# Exploring a minibinder for a MaoC family dehydratase

The target is a MaoC family dehydratase from Alphaproteobacteria.

Target sequence: MGKYYEELEPGQIYKHQVTRTVTDVDNLMFTALSHNDQPLHLDEEFGKKSIYGSRVVSSLYTLAFTNGVAVRTLTLGTLIGNLGYEQIRFPNPVRIGDTLRSESEVIEVRPSKKYPNAGVVTMEHRGYNQRDEVVCIARQVGLMSKRPAEAE

Starting binder: SSDDNMSEEERENYQKNYQESVDMLQEFVDFVKKEGSKEEIKYLKKLFERMLSLAQEKDSKRFFKSLIKQLS

Predicted complex (target, then binder):
């Protein structure tokens, strides 16, 4: 079970346990499902001539991993809805063979005007590679459930 | 290629995760062969054909060829 709104306070940092070395199969699966057929992601010879010097993994895969591994820690069963992202940035590329990890910081919490049993939480998810370079920064705004009222 | 800058640990991590990806897809194929409809099998085969057409690495090409054959 993830965190309820009342458990989240600005400045809390959560380091997520799941890590992933990005494989060729991972990259192919994501690009095929998302129809992102960019030669930058798929064609090594094209990538060698690019500003990156190699194929690079789709930045949307990197976002999906960076945010997704936070679910078990923070939002599993407690996120009512994803209200969107304030910023998404990709400061460094991810290459096939890189190992990714993620952490999240609670940035802001506030009561919801529209939903009295919920609050709005801004979380900054940060993805890193094995060299501790930042590969993703995403500020997710989520509608988070408050603790359920006791039945009795 | 013959020039690989990966450390021994990085190569071991890559191979471990590669095998996990392969195993996951094989288990899914096994499930679909047993429980799937003709339409679901056809869709999955087309998806793997797309992955094969996009693949650049020999091991990945071999793997997707195997999955397509199993669904044929």
């Amino acid at each position: 079970m993830g965190k309820y709104y009342e458990e989240l306070e600005p400045g809390q940092i959560y380091k997520h346990q799941v890590t992933r070395t990005v494989t060729d199969v991972d990259n192919l699966m994501f690009t095929a499902l998302s129809h992102n057929d960019q030669p930058l992601h798929l064609d090594e010879e094209f990538g060698k001539k690019s500003i990156y010097g190699s194929r690079v993994v789709s930045s949307l895969y990197t976002l999906a991993f960076t945010n997704g591994v936070a679910v078990r820690t923070l939002t599993l069963g407690t996120l009512i809805g994803n209200l969107g992202y304030e910023q998404i940035r990709f400061p460094n590329p991810v290459r096939i063979g890189d190992t990714l990890r993620s952490e999240s910081e609670v940035i802001e919490v506030r009561p919801s005007k529209k939903y009295p049993n919920a609050g709005v939480v801004t979380m900054e998810h940060r993805g890193y590679n094995q060299r501790d370079e930042v590969v993703c920064i995403a500020r997710q705004v989520g509608l988070m459930s408050k603790r359920p009222a006791e039945a009795e | 290629s013959s020039d690989d800058n990966m450390s021994e640990e990085e190569r071991e991590n890559y191979q471990k995760n590669y095998q996990e990806s392969v195993d996951m897809l094989q288990e899914f194929v096994d499930f679909v062969k047993k429980e799937g409809s003709k339409e679901e099998i056809k869709y999955l085969k087309k998806l793997f054909e797309r992955m094969l057409s996009l693949a650049q690495e020999k091991d990945s090409k071999r793997f997707f060829k195997s999955l397509i054959k199993q669904l044929s």

All structures here are computed models, and every binding outcome is a prediction drawn from them rather than a measurement.

## Step 1: Q56N

Q: What happens when Q56, in a binder loop, becomes asparagine?

A: Predicted affinity stays about level. The substitution keeps the amide and shortens its reach, but neither version settles reliably on the target, so there are no contacts to compare. The starting sequence remains the working design.

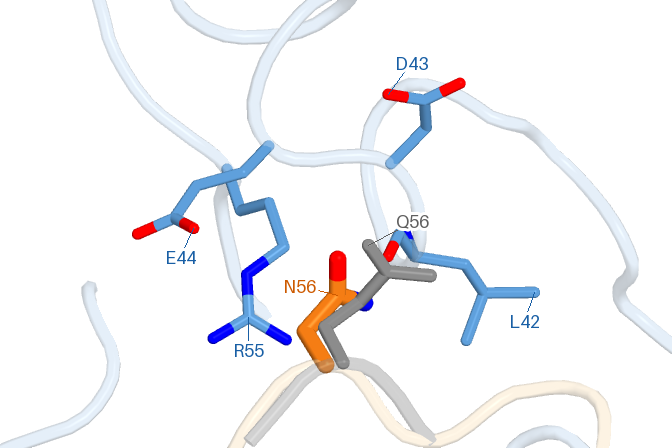
Q56N near target L42, D43, E44 and R55, with the old side chain gray, the new one orange and target residues blue. Only one of the repeated predictions is pictured each time, with dashes for its possible hydrogen bonds; only those that persist from model to model count as bonds in the text.

## Step 2: E20Y and F64Y

Q: How does the binder respond to tyrosines in helices 1 and 3?

A: The prediction hardly moves. E20Y trades a charge for an aromatic ring, and F64Y adds a hydroxyl to an existing ring. The binder's placement is still uncertain, and neither is kept.

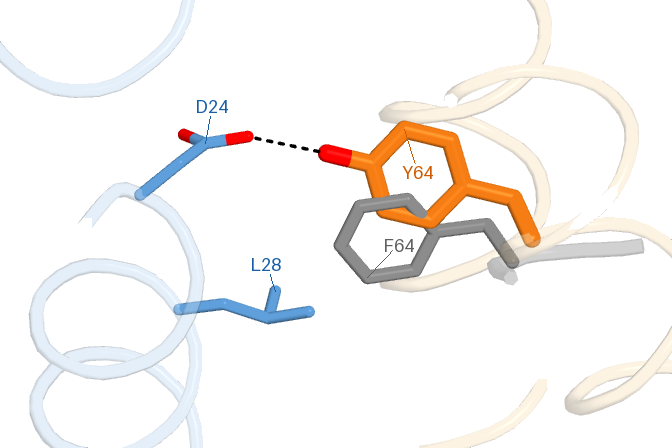
F64Y near target D24 and L28, with the old binder laid onto the new pose.

## Step 3: R50F

Q: What does phenylalanine do in place of R50 in binder helix 2?

A: It leaves predicted affinity essentially unchanged. Exchanging a flexible, positive side chain for a hydrophobic ring yields no dependable binding arrangement, so R50 stays.

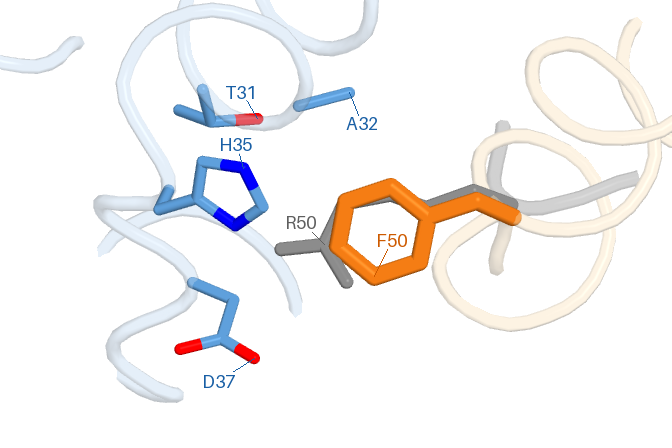
R50F beside target T31, A32, H35 and D37.

## Step 4: S21L and S60E

Q: What follows from replacing serines in binder helices 1 and 3 with leucine and glutamate?

A: Predicted affinity decreases. Both small hydroxyl side chains give way to larger groups, one greasy and one charged. Without a trustworthy complex, contacts cannot explain the decline. Both serines stay.

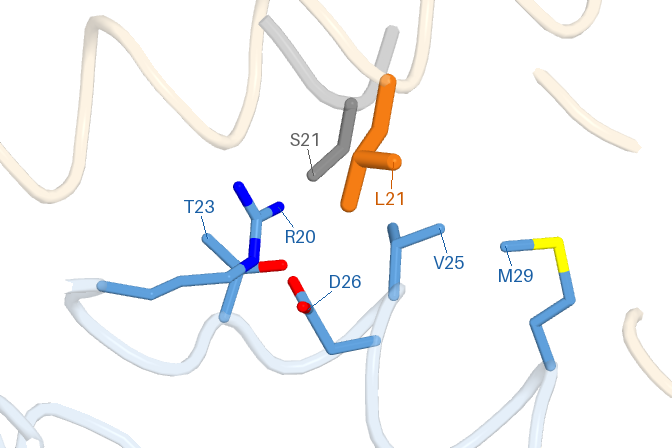
S21L among target R20, T23, V25, D26 and M29.

## Step 5: L25W and M51W

Q: How do tryptophans fare in binder helices 1 and 2?

A: The pair comes out behind in the prediction. Tryptophan offers a broad surface but needs room. Crowding is possible, though the placement is too uncertain to show it, and the pair is discarded.

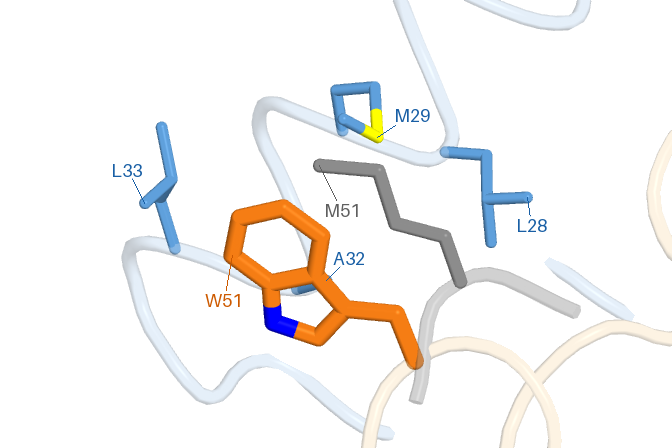
M51W beside target L28, M29, A32 and L33.

## Step 6: Y14K

Q: What if Y14, in binder helix 1, becomes lysine?

A: The result is a decrease in predicted affinity. A flat ring gives way to a charged chain, again with no reliable interface to interpret. The working design is still the starting sequence.

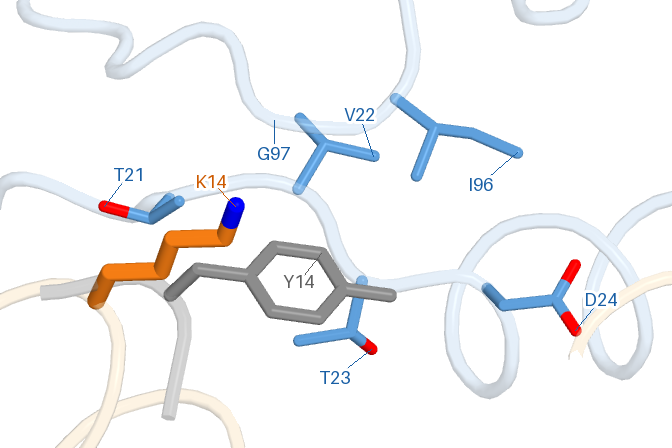
Y14K near target T21, V22, T23, D24, I96 and G97.

## Step 7: S2I and L54F

Q: What comes of isoleucine in the binder's opening loop and phenylalanine in helix 2?

A: Predicted affinity increases, and the model now places the binder with confidence. Binder I2 rests against target D24 and I96, while binder F54 lies against target D37 and L42.

Both substitutions add nonpolar surface, and covering the hydrophobic I96 and L42 plausibly anchors the binder at separate sites. Since they arrive together, neither can take sole credit. Both enter the working design.

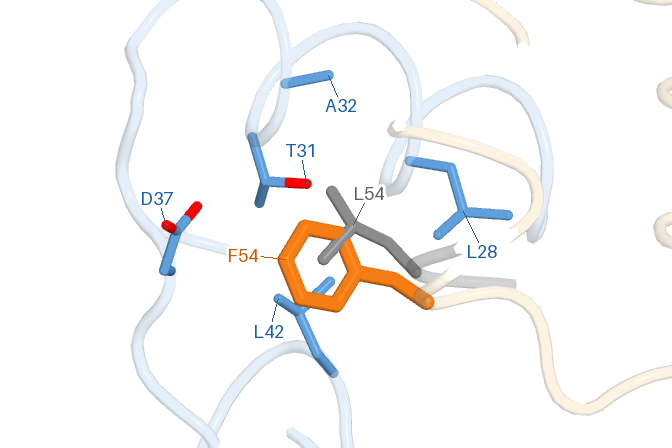
L54F among target L28, T31, A32, D37 and L42.

## Step 8: E20N and R50Y

Q: What is the effect of making a charged residue neutral in each of binder helices 1 and 2?

A: Predicted affinity holds roughly steady. Binder E20's salt bridge to target R20 becomes a hydrogen bond from N20. Binder R50 has a hydrogen bond to target H35 and a salt bridge to D37; Y50 instead touches A32 and D37 and hydrogen-bonds to the latter.

Elsewhere, binder F63 gains contact with target V25, and binder L47 leaves target L33. The exchanges may roughly cancel. Neither substitution is carried forward.

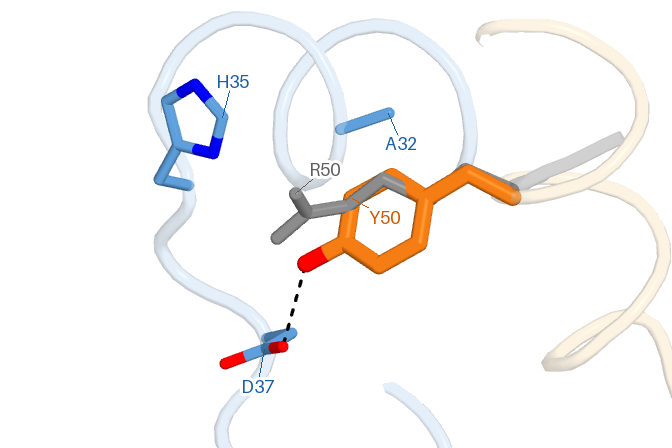
R50Y beside target A32, H35 and D37.

## Step 9: S21N and L25H

Q: How does binder helix 1 fare with asparagine at 21 and histidine at 25?

A: Predicted affinity decreases sharply, and the binder's position becomes uncertain again. In the working design, binder S21 hydrogen-bonds to target R20, T23 and D26 and touches V25, while binder L25 meets target M29.

Asparagine may be too large for the serine's polar niche, and histidine may be a poor partner for methionine. Either could be responsible, and both are dropped.

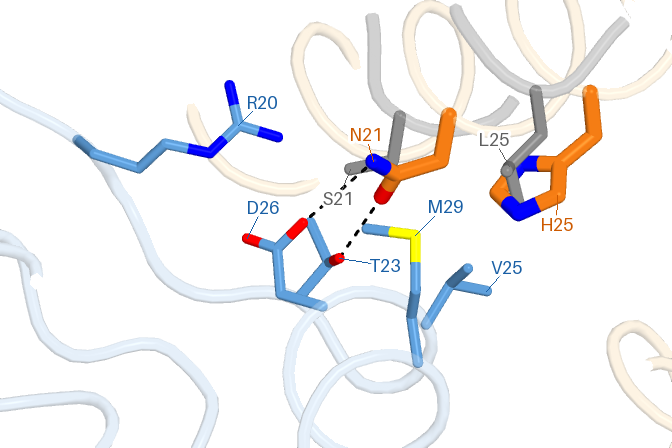
S21N and L25H near target R20, T23, V25, D26 and M29.

## Step 10: N17Q and Y18N

Q: What happens with glutamine and asparagine at these neighboring positions of binder helix 1?

A: This variant comes out far behind in the prediction, with no dependable placement. Beforehand, binder N17 touches target T21 and hydrogen-bonds to its backbone, and binder Y18 covers target T23 and V25.

The longer glutamine may misplace that bond, while asparagine cannot match the ring's surface. The working design keeps N17 and Y18.

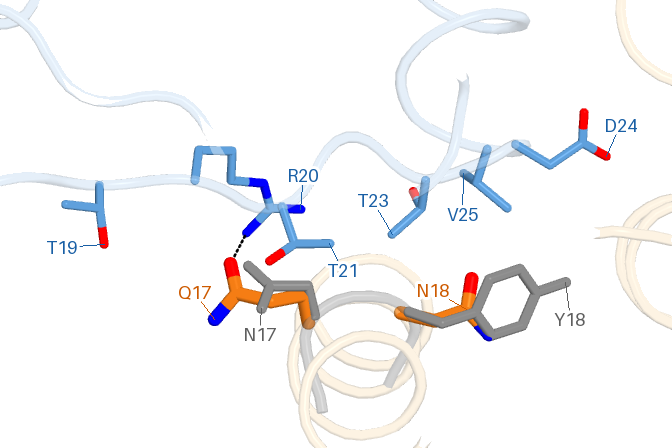
N17Q and Y18N near target T19, R20, T21, T23, D24 and V25.

## Step 11: E57L

Q: What does leucine do in place of the binder's loop residue E57?

A: Predicted affinity goes down. Both side chains touch target D24, but only glutamate forms a salt bridge with target R55. Binder I2 also loses its contact with D24. The charge pair probably matters more here than added hydrophobicity, and E57 stays.

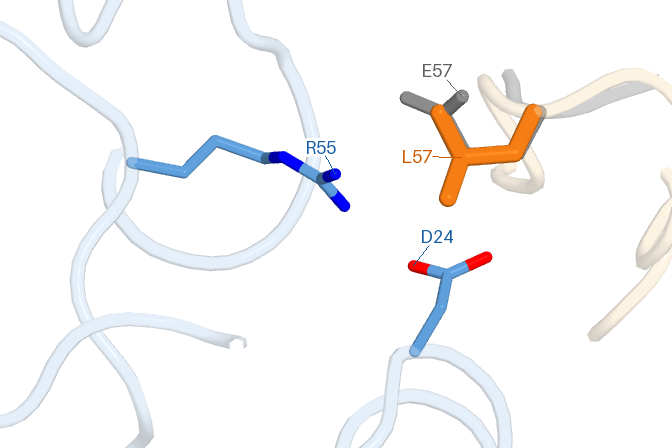
E57L beside target D24 and R55.

## Step 12: N17D

Q: What if N17, in binder helix 1, becomes aspartate?

A: N17D comes out ahead in the prediction. Aspartate retains the contact with target T21 and the hydrogen bond to its backbone, and now also touches target R20.

The shape is nearly the same, so the likely benefit is a negative charge near that arginine, although no salt bridge appears between them. D17 joins the working design.

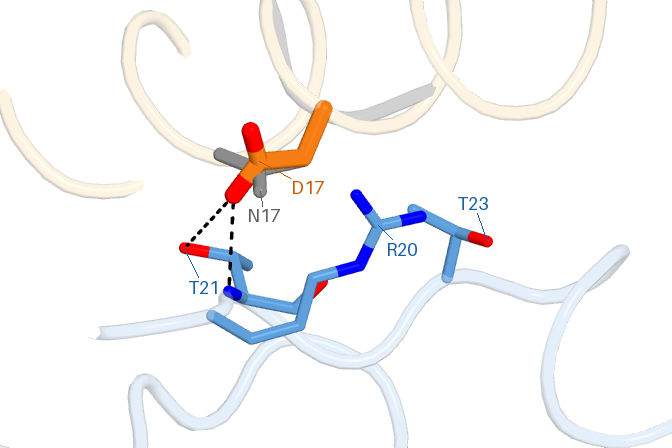
N17D beside target R20, T21 and T23.

## Step 13: M51A and F63L

Q: How do smaller side chains in binder helices 2 and 3 affect the design?

A: Predicted affinity increases. Binder M51 presses against target L28, M29 and A32, which A51 only grazes. Binder L63, meanwhile, makes real contact with target V25, where F63 scarcely reaches it.

Binder L47 and F48 now meet target M29, and binder F54 reaches target T31. In exchange, binder R50 loses its hydrogen bond to target H35 and its salt bridge to D37, and binder F64 leaves target V25. Less bulk may let the helices settle more snugly, though the two effects cannot be separated. Both substitutions are kept.

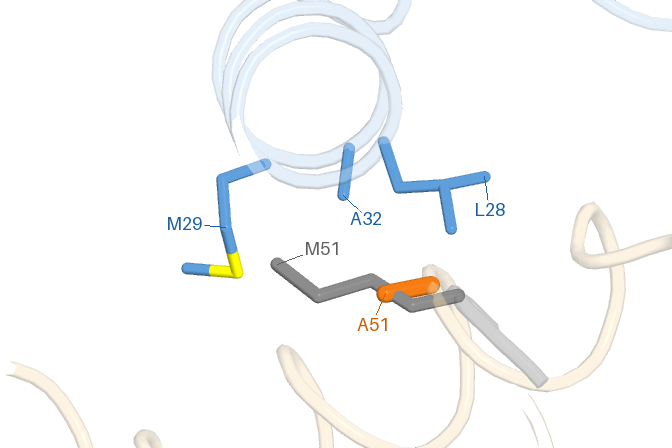
M51A beside target L28, M29 and A32.

## Step 14: D17K and Y18R

Q: What follows from placing lysine and arginine side by side in binder helix 1?

A: The decrease in predicted affinity is large. Binder K17 still touches target T21, but the hydrogen bond to that residue's backbone gives way to a backbone hydrogen bond with target R20. Binder R18 keeps the tyrosine's contacts with target T23 and V25 and adds a salt bridge to D24.

Binder N13 and Y14 gain hydrogen bonds to target T21 and D24, respectively. However, binder Y14 no longer rests on T21, and hydrogen bonds vanish from binder E10 to target Q130 and from binder S21 to target T23. Positive charge near target R20 may be unsettling the helix's fit. The pair is set aside.

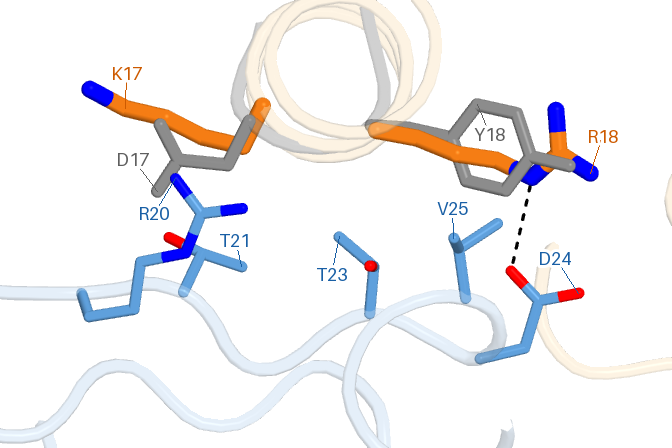
D17K and Y18R near target R20, T21, T23, D24 and V25.

## Step 15: I2S and D17N

Q: What happens when binder positions 2 and 17 return to their starting residues?

A: The variant falls behind in the prediction. Binder S2 only brushes target I96, whereas isoleucine contacts both I96 and D24. Binder N17 touches target R20 and T21 and hydrogen-bonds to R20, but lacks aspartate's charge and its bond to the T21 backbone.

This agrees with step 12, so the decline cannot be assigned to position 2 alone. I2 and D17 stay.

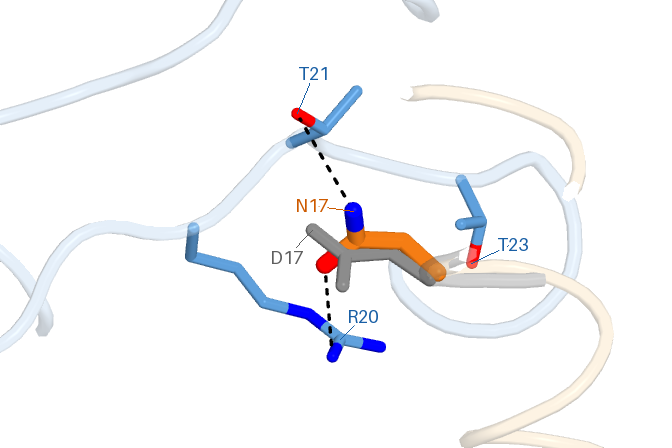
D17N beside target R20, T21 and T23.

## Step 16: N13H and D17T

Q: How do histidine and threonine fare one turn apart in binder helix 1?

A: Predicted affinity decreases steeply. Binder N13 is only just within reach of target T21 and T99, while H13 rests on T21 and hydrogen-bonds to it. Binder T17 touches target T21 and T23 but gives up the R20 contact and the backbone bond.

Also lost are binder E20's salt bridge to target R20 and the hydrogen bonds from binder E10 to target Q130 and binder S21 to target T23. The new contacts apparently cannot offset this disrupted network, and neither substitution is kept.

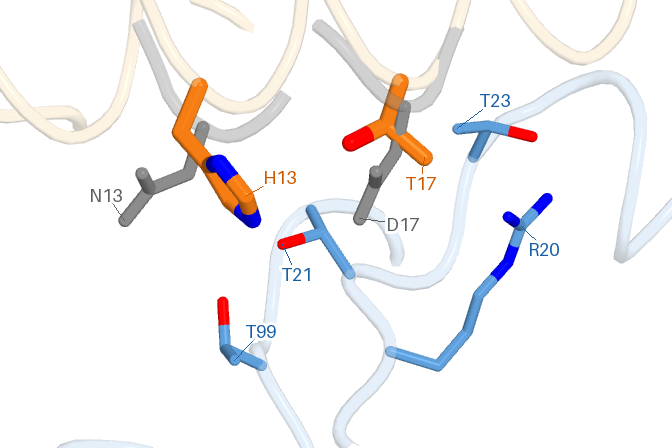
D17T and N13H near target R20, T21, T23 and T99.

## What this target wants from a binder

The best design is the one from step 13, carrying S2I, N17D, M51A, L54F and F63L. It comes out far ahead of the start in the prediction and has a confidently modeled interface.

Final binder: SIDDNMSEEERENYQKDYQESVDMLQEFVDFVKKEGSKEEIKYLKKLFERALSFAQEKDSKRLFKSLIKQLS

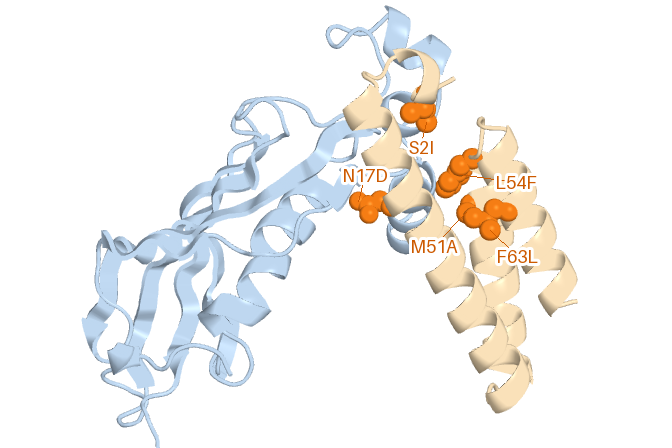
The final complex, with the target pale blue, the binder pale orange and side chains that differ from the start as orange spheres.

Along binder helix 1, the predictions favor aspartate at 17, beside target R20 and the T21 backbone, and a small serine at 21, bonding to target R20, T23 and D26. The aromatic binder residues Y14 and Y18 lie over target T23, with Y14 also reaching I96 and Y18 reaching V25.

Across helices 2 and 3, they favor hydrophobic side chains that fit without excess bulk. Binder L47, F48, L63 and F64 cover the patch of target V25, L28, M29 and L33, with a small alanine at binder position 51. Binder F54 against target L42 and binder I2 against target I96 extend this nonpolar contact.

In the loop, the predictions favor keeping binder E57 paired with target R55. The salt bridges of binder E20 and R50 appear more negotiable.

The changes to avoid are leucine at binder position 57, lysine at 14 and, judging only from paired substitutions, larger residues at 21, histidine at 25, tryptophans at 25 and 51, and replacements for D17 or Y18. A new hydrogen bond or salt bridge is no guarantee of higher predicted affinity when neighboring contacts are lost.